The target is an ArsR family transcriptional regulator from Bacillales, or possibly one domain of it: MSQAAQKVDVFQAIADPTRRDVLHLLSERNQSIAEISSHFKISRTAVVKHLNVLTEAGLVRGEKNGREKIYYLQFEPLKELKDWLAYYEQFWYNKLTKLKFVAENE

The starting design is a 75-residue minibinder: SRARELAEEIKKEMREIILEEFGEKAKNKEEKLFKLEIFRRLFDYQSKRLKGGPFDELVKFLREELDKLEKKIKQ

Co-folded model of the target and the binder:
Amino acid sequence: MSQAAQKVDVFQAIADPTRRDVLHLLSERNQSIAEISSHFKISRTAVVKHLNVLTEAGLVRGEKNGREKIYYLQFEPLKELKDWLAYYEQFWYNKLTKLKFVAENE
Amino acid sequence: SRARELAEEIKKEMREIILEEFGEKAKNKEEKLFKLEIFRRLFDYQSKRLKGGPFDELVKFLREELDKLEKKIKQ
Repeated sequence: MSQAAQKVDVFQAIADPTRRDVLHLLSERNQSIAEISSHFKISRTAVVKHLNVLTEAGLVRGEKNGREKIYYLQFEPLKELKDWLAYYEQFWYNKLTKLKFVAENE
Repeated sequence: SRARELAEEIKKEMREIILEEFGEKAKNKEEKLFKLEIFRRLFDYQSKRLKGGPFDELVKFLREELDKLEKKIKQ
């Protein structure tokens, strides 16, 4: 277990707007590659490449169901994003609230 | 004044965040630009609570720092 493989960072994985659209589709329902591809003008091969990046980041997983591979959303890596957002939201709230209070009470 | 001193501290903290989050932790241009977009939106949302006076100067300074960062990343 020693060295973690160089996994795709969650921020890197969702920086691309097409990959964000894929995640949105999967948040509504689990879908096959064909179903996901039908929403985009890019090739099926390009969609598969996006799905591989998302898989490497742990944001999706594919399971073979008969002749099809069905993709599922996985939420665990989004906890890192959630924590990052919460930290900086609170950072700005605290700093600007303190500044407002100090300025208004001088 | 205390408000001016705190504003200067906030500017310093912004520069430290820029160095850490966009220099040390972020790995590539696409990641940096996405993090910057989110960071800018969080800043803009919270800065709406500040109006007039010395707040306008601070908000302008901080926004300009984010604009400079964006240009640097896109080079």

The site on the target has a largely aromatic and aliphatic helical stretch that includes Trp84, Leu85, Tyr88, Phe91, Trp92, Leu96 and Leu99, with Glu106 at the chain's end. Nearer the N-terminus, Phe11, Gln12, Ile14 and Ala15 lie among charged Asp9, Asp16, Arg19 and Arg20. The binder has three helices. All structures here are models, and all binding effects are estimates that no experiment has checked.

Substitutions are always in the binder. Each candidate is made from, and compared with, the best design so far, called the parent.

Q: Lys35, in binder helix 2, packs against target Phe11 and Trp84. What does p.Lys35Asn do?

A: It is predicted to be harmless, and the parent stays. The shorter Asn reaches only Trp84, and binder Glu21 loses its hydrogen bonds to the target. New packing elsewhere, on target Val102 and Trp84, may compensate.

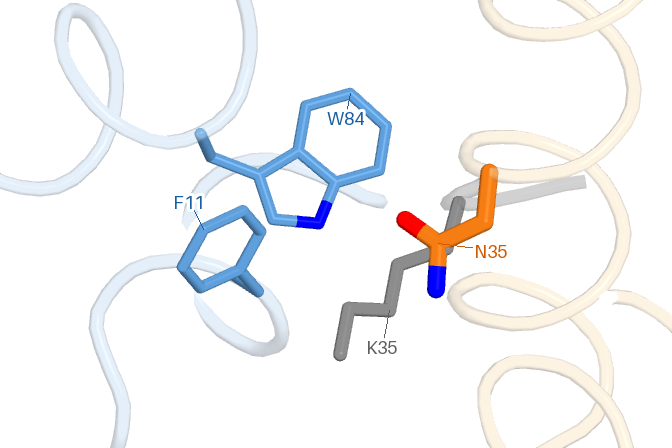
Binder p.Lys35Asn beside target Phe11 and Trp84, with the old side chain gray, the new one orange and target residues blue. Here and below, any dashes link polar atoms that lie close in one sampled model; some don't hold up in repeat predictions, and the text doesn't count them.

Q: Glu30, in helix 2, rests on target Ala15 and forms a salt bridge with Arg19, but sits near like-charged Asp16. How does p.Glu30His fare?

A: Predicted affinity falls, so the substitution is dropped. His only grazes Ala15, and probably gives up the packing and charge pairing without offering a replacement.

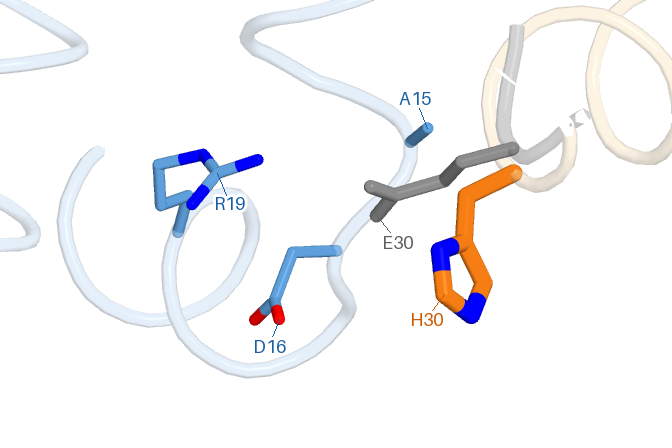
Binder p.Glu30His with target Ala15, Asp16 and Arg19.

Q: Phe55, in helix 3, lies against target Leu99, Lys100 and Ala103. What happens when it changes along with Glu30, in p.Glu30Arg/p.Phe55Met?

A: Predicted affinity holds about level, and neither substitution is kept. Arg retains the Ala15 contact and pairs with target Asp16 instead of Arg19, while Met loses Ala103. With opposite charges nearby, position 30 may accept either sign, though the two substitutions could be offsetting each other.

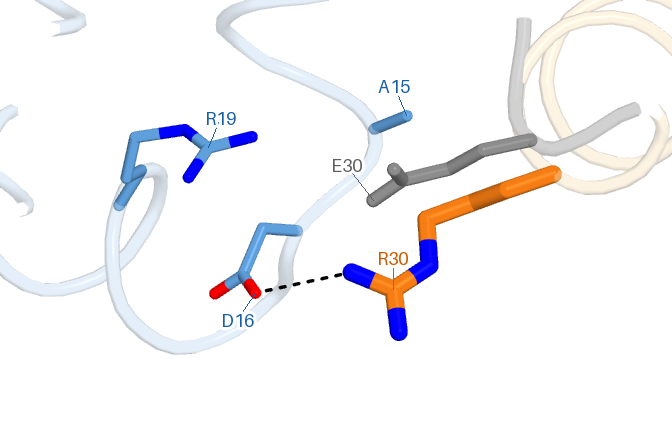
Binder p.Glu30Arg with target Ala15, Asp16 and Arg19.

Q: Glu21, in helix 1, packs on and hydrogen-bonds to target Trp84 and Tyr88. Gln46, in helix 2, contacts target Trp92 and Tyr93. What follows from p.Glu21Lys/p.Gln46Leu?

A: Predicted affinity decreases sharply. Lys keeps only the packing on Tyr88, and Leu trades Tyr93 for target Glu89. Lys cannot accept hydrogen bonds as Glu does, which may contribute, but the effects cannot be separated.

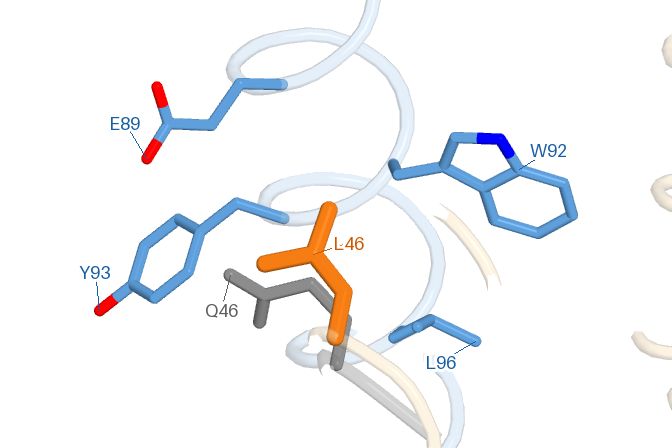
Binder p.Gln46Leu with target Glu89, Trp92, Tyr93 and Leu96.

Q: Ile17, in helix 1, packs against target Tyr88 and Phe91, while Phe34, in helix 2, covers target Ile14, Ala15 and Arg20. Where does p.Ile17Ala/p.Phe34His land?

A: It scores far below the parent. The model cannot place this binder reliably, so its contacts are unknown. Shrinking one hydrophobic side chain and making another polar plausibly weakens both parts of the site at once.

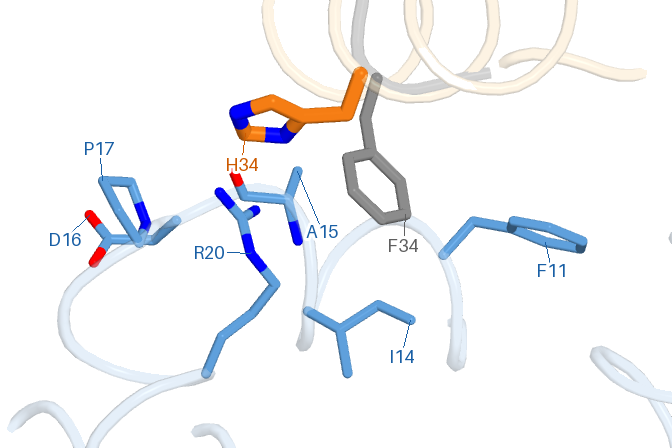
Binder p.Phe34His, laid onto the parent's pose, with target Phe11, Ile14, Ala15 and Arg20.

Q: Ala3, in helix 1, touches target Ala103 and makes a backbone hydrogen bond to Glu106. Leu42, in helix 2, rests on target Tyr88. What is the effect of p.Ala3Met/p.Leu42Tyr?

A: The pair is predicted to be harmful. Tyr spreads over target Leu85, Tyr88, Glu89 and Trp92, and Met still touches Ala103, but binder positions 2 and 3 lose their backbone bonds to Glu106. Either bulkier side chain might disturb the fit despite the wider contact.

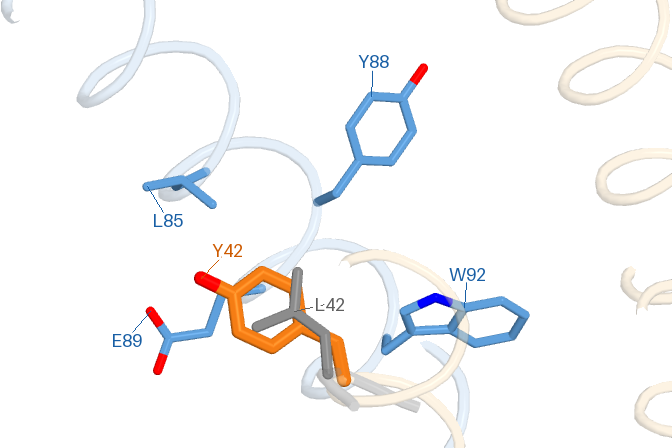
Binder p.Leu42Tyr with target Leu85, Tyr88, Glu89 and Trp92.

Q: Ser1, at the binder's tip, skims target Glu106. Phe39, in helix 2, packs on target Tyr88 and Trp92, and Leu62, in helix 3, also meets Trp92. What comes of p.Ser1Gly/p.Phe39Ala/p.Leu62Glu?

A: Predicted affinity falls steeply. Gly changes little at the interface, Ala loses Trp92, and Glu lies against Trp92 while hydrogen-bonding to Tyr88. Removing a ring and placing a charge beside this hydrophobic surface are both plausible costs.

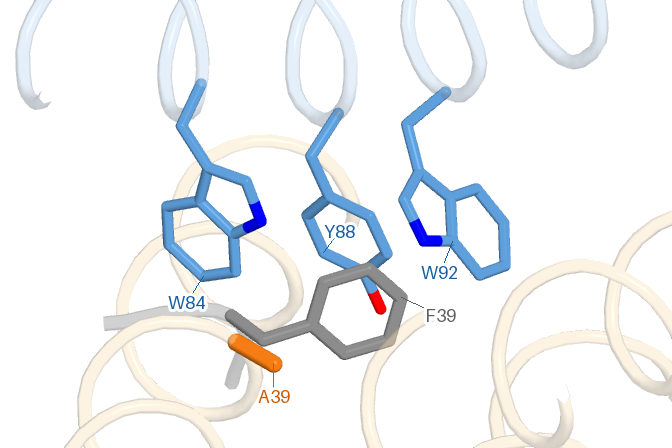
Binder p.Phe39Ala with target Trp84, Tyr88 and Trp92.

Q: Leu42 packs on target Tyr88, and Pro54, in helix 3, has no consistent target contact. How does p.Leu42Ile/p.Pro54Val compare?

A: Predicted affinity rises, and this candidate becomes the parent. Ile reaches target Glu89 and Trp92 as well as Tyr88, while Val makes no lasting contact in this model. Ile's branching may fit better without added bulk, although Val could act through the binder's own fold.

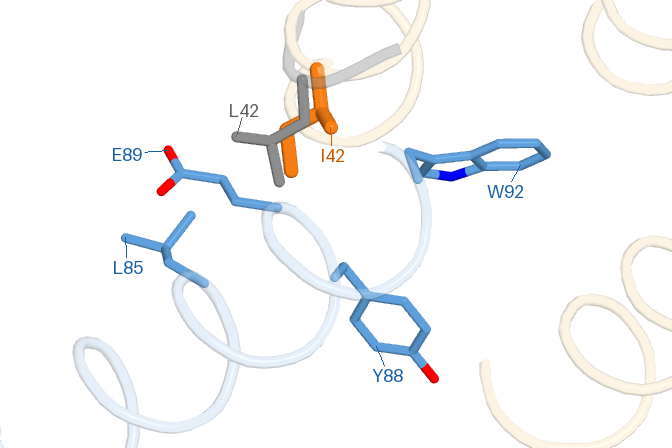
Binder p.Leu42Ile with target Leu85, Tyr88, Glu89 and Trp92.

Q: Glu21 hydrogen-bonds to target Trp84 and Tyr88, and Phe39 now packs on both. Arg49, in a binder loop, touches target Tyr93 and hydrogen-bonds to Thr97. What does p.Glu21Asn/p.Phe39Tyr/p.Arg49Ile bring?

A: It brings a large decrease in predicted affinity. Asn holds Tyr88 but loses Trp84, Tyr shifts from Trp84 to target Trp92, and Ile merely brushes target Thr97 and Lys100. The polar contacts lost at positions 21 and 49 may be responsible, though neither is isolated.

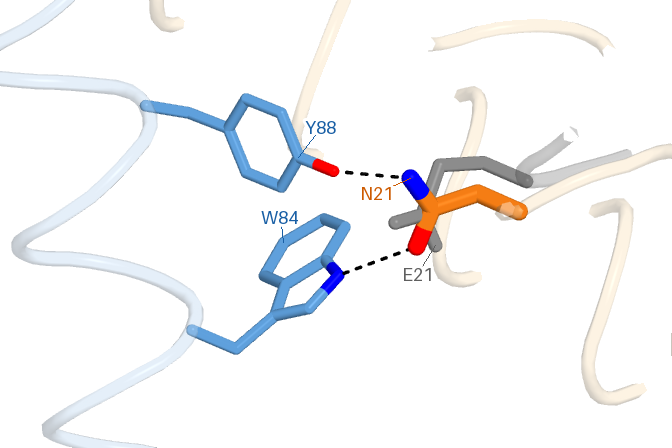
Binder p.Glu21Asn with target Trp84 and Tyr88.

Q: Ile38, in helix 2, packs against target Trp84 and Leu85. What does its isomer do, in p.Ile38Leu?

A: The substitution is predicted to be helpful and is carried forward. Leu has the same partners, but binder Phe39 regains target Trp92 and binder Ile42 gains Leu85. Leu's shape probably seats helix 2 better, outweighing lost polar contacts, including binder Glu30's salt bridge to target Arg19.

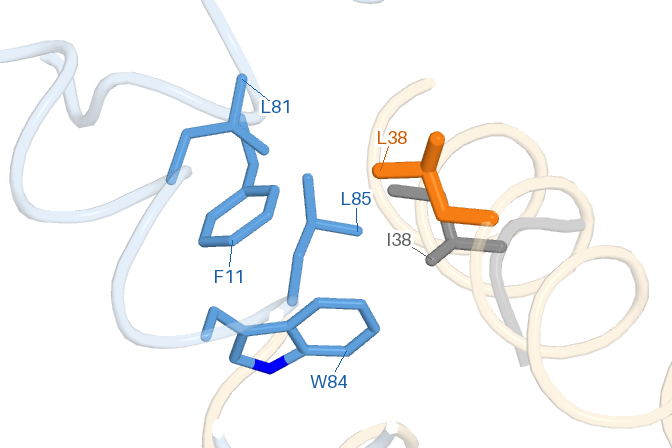
Binder p.Ile38Leu with target Phe11, Leu81, Trp84 and Leu85.

Q: Asn28, in the loop before helix 2, now only grazes target Gln12. What is expected of p.Asn28Ser?

A: Predicted affinity increases, making this the new parent. Ser hydrogen-bonds to Gln12, and so does binder Glu30. The short hydroxyl side chain seems to suit the spacing at this polar edge.

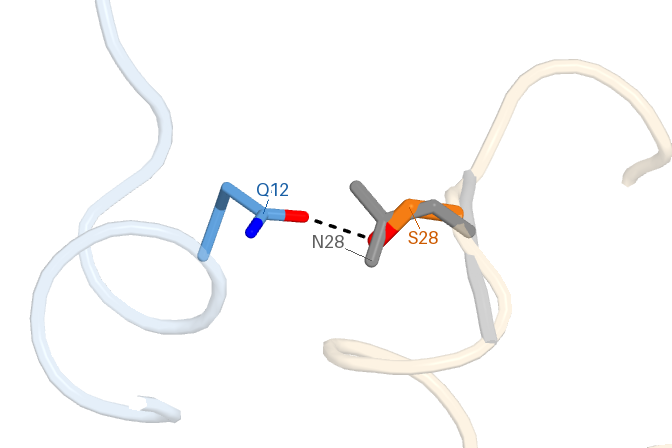
Binder p.Asn28Ser with target Gln12.

Q: Phe39 contacts target Trp84, Tyr88 and Trp92, Gln46 contacts target Trp92 and Tyr93, and Leu62 contacts Trp92. How does p.Phe39Tyr/p.Gln46Ala/p.Leu62Val fare?

A: It scores above the parent, and all three substitutions are kept. Tyr loses Trp84 but packs on Tyr88 and Trp92 and hydrogen-bonds to the latter, while Ala and Val have little target contact. The new bond or the extra room around Trp92 may help. Tyr39 also appeared in a much poorer candidate, so it cannot be credited alone.

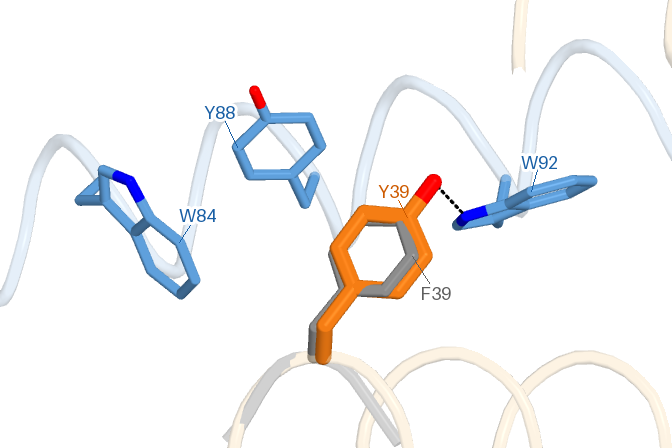
Binder p.Phe39Tyr with target Trp84, Tyr88 and Trp92.

Q: Ile17 lies on target Tyr88 and Phe91, Phe34 on target Phe11, Ile14, Ala15 and Arg20, and Ile42 on target Leu85, Tyr88 and Glu89. What results from p.Ile17Ala/p.Phe34Leu/p.Ile42Asp?

A: The combination is predicted to be very harmful. Ala and Asp hardly reach the target, Leu keeps only Ile14 and Ala15, and several polar contacts disappear elsewhere. Lost hydrophobic packing is the likely cause, perhaps worsened by placing Asp near the acidic Glu89.

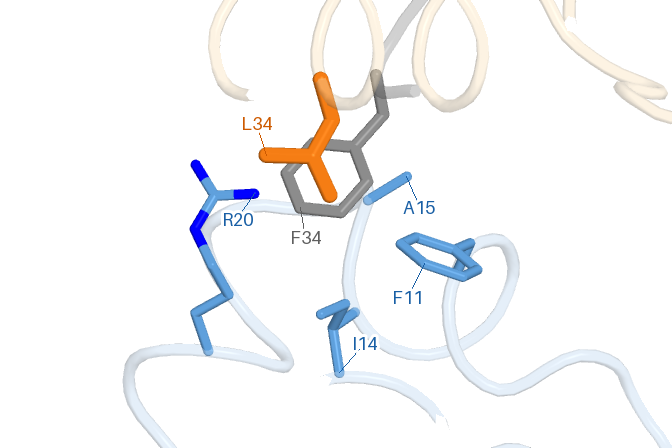
Binder p.Phe34Leu with target Phe11, Ile14, Ala15 and Arg20.

Q: Phe43, in helix 2, packs against target Trp92. What does p.Phe43Leu change?

A: Predicted affinity decreases, so Phe stays. Leu still touches Trp92, but binder Lys27 loses its salt bridge to target Asp9. The contacts do not settle the cause, though a flat ring may match the tryptophan better.

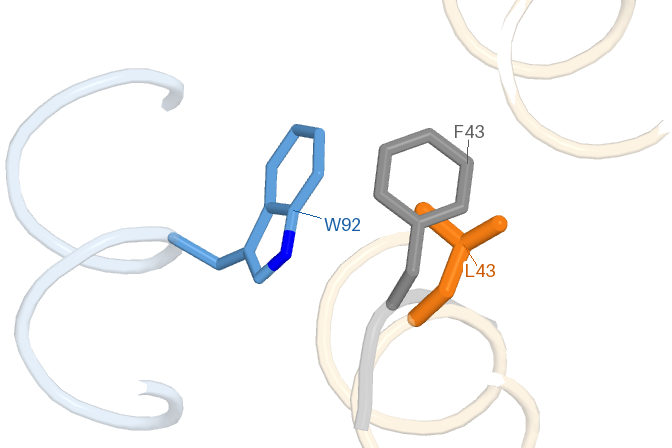
Binder p.Phe43Leu with target Trp92.

Q: Tyr39 packs on target Tyr88 and Trp92 and hydrogen-bonds to Trp92. What happens with p.Tyr39Arg?

A: Predicted affinity is essentially unchanged, and Tyr is retained. Arg packs on target Trp84 and Tyr88 and hydrogen-bonds to Tyr88. Its long chain and flat tip can lie against aromatic rings, which may let it stand in for Tyr.

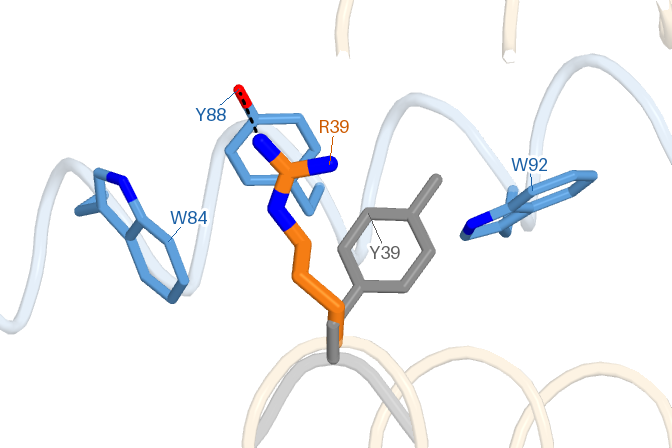
Binder p.Tyr39Arg with target Trp84, Tyr88 and Trp92.

Q: Glu21 hydrogen-bonds to target Trp84 and Tyr88, and Leu38 now packs on target Phe11, Trp84 and Leu85. Where does p.Glu21Arg/p.Leu38Ile stand?

A: It scores far below the parent. Arg abandons both bonds and rests on target Tyr87, while Ile keeps only Trp84. Binder Phe34 also loses Phe11, and binder Ile42 loses Leu85. Returning to Ile38 undoes an earlier predicted gain, and losing Glu21 probably adds to the cost.

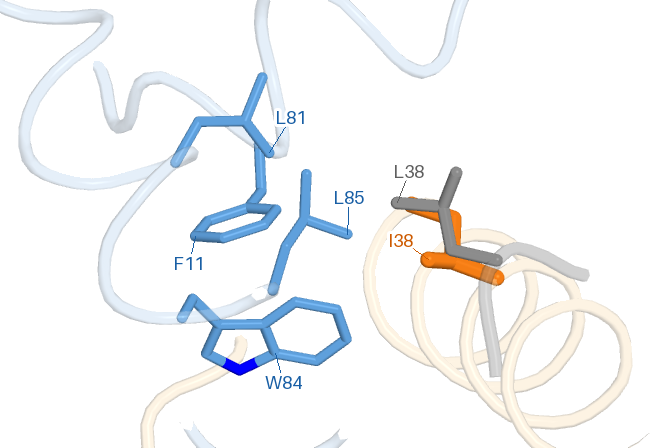
Binder p.Leu38Ile with target Phe11, Leu81, Trp84 and Leu85.

Q: Arg2, in helix 1, hydrogen-bonds through its backbone to target Glu106. What is the effect of p.Arg2Asn?

A: It is predicted to be harmless but offers no gain, so the parent stands. Asn just brushes target Val102 and Glu106, and binder Ser1 also loses its bond to Glu106. These bonds between chain ends may contribute little, or be offset by new packing on target Leu99 and Trp84.

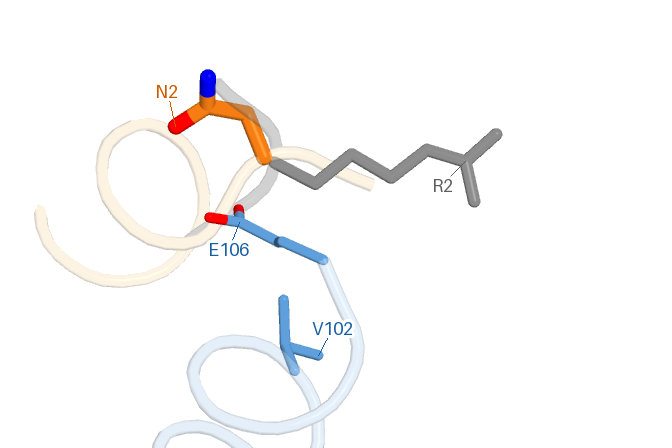
Binder p.Arg2Asn with target Val102 and Glu106.

The best design carries p.Asn28Ser/p.Ile38Leu/p.Phe39Tyr/p.Leu42Ile/p.Gln46Ala/p.Pro54Val/p.Leu62Val. It has a confidently modeled interface and scores far above the starting design: SRARELAEEIKKEMREIILEEFGEKAKSKEEKLFKLELYRRIFDYASKRLKGGVFDELVKFVREELDKLEKKIKQ

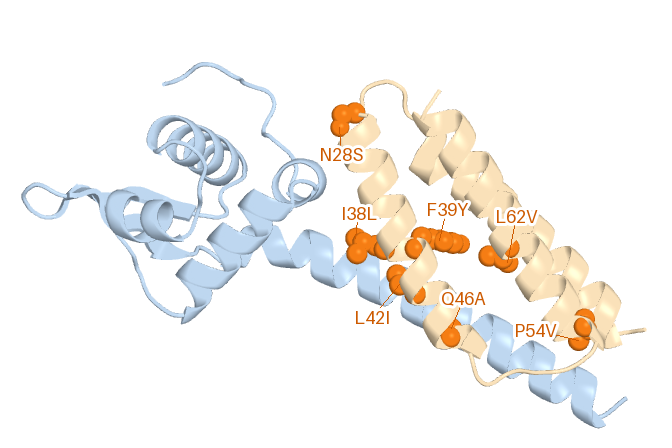
The final complex, with the target pale blue, the binder pale orange and side chains that differ from the start shown as orange spheres.

For this target, the predictions favor a closely fitted hydrophobic face on binder helix 2. Leu38 against target Phe11, Trp84 and Leu85, and Phe43 against target Trp92, each have support from a single substitution. The best design also has Phe34 over target Phe11, Ile14 and Ala15, and Ile42 beside target Leu85 and Tyr88. Position 39 appears to suit a large side chain that can both pack and hydrogen-bond, such as Tyr or Arg. Binder Leu6, Ile10, Met14 and Ile17 extend the hydrophobic face along helix 1, though only Ile17 was varied, and never alone.

At the polar edges, the predictions favor Ser28 beside target Gln12. They also support keeping Glu21 near target Trp84 and Tyr88, since every candidate replacing it scores far lower, although each carries other substitutions and its hydrogen bonds can lapse without a net predicted loss. Binder positions 2 and 35 tolerate Asn, and positions 46 and 62 can be small.

The models argue against His30 and Leu43 and, on the weaker evidence of combined substitutions, against shrinking binder positions 17, 34 or 39, putting Tyr at 42, or placing an acidic side chain at 42 or 62.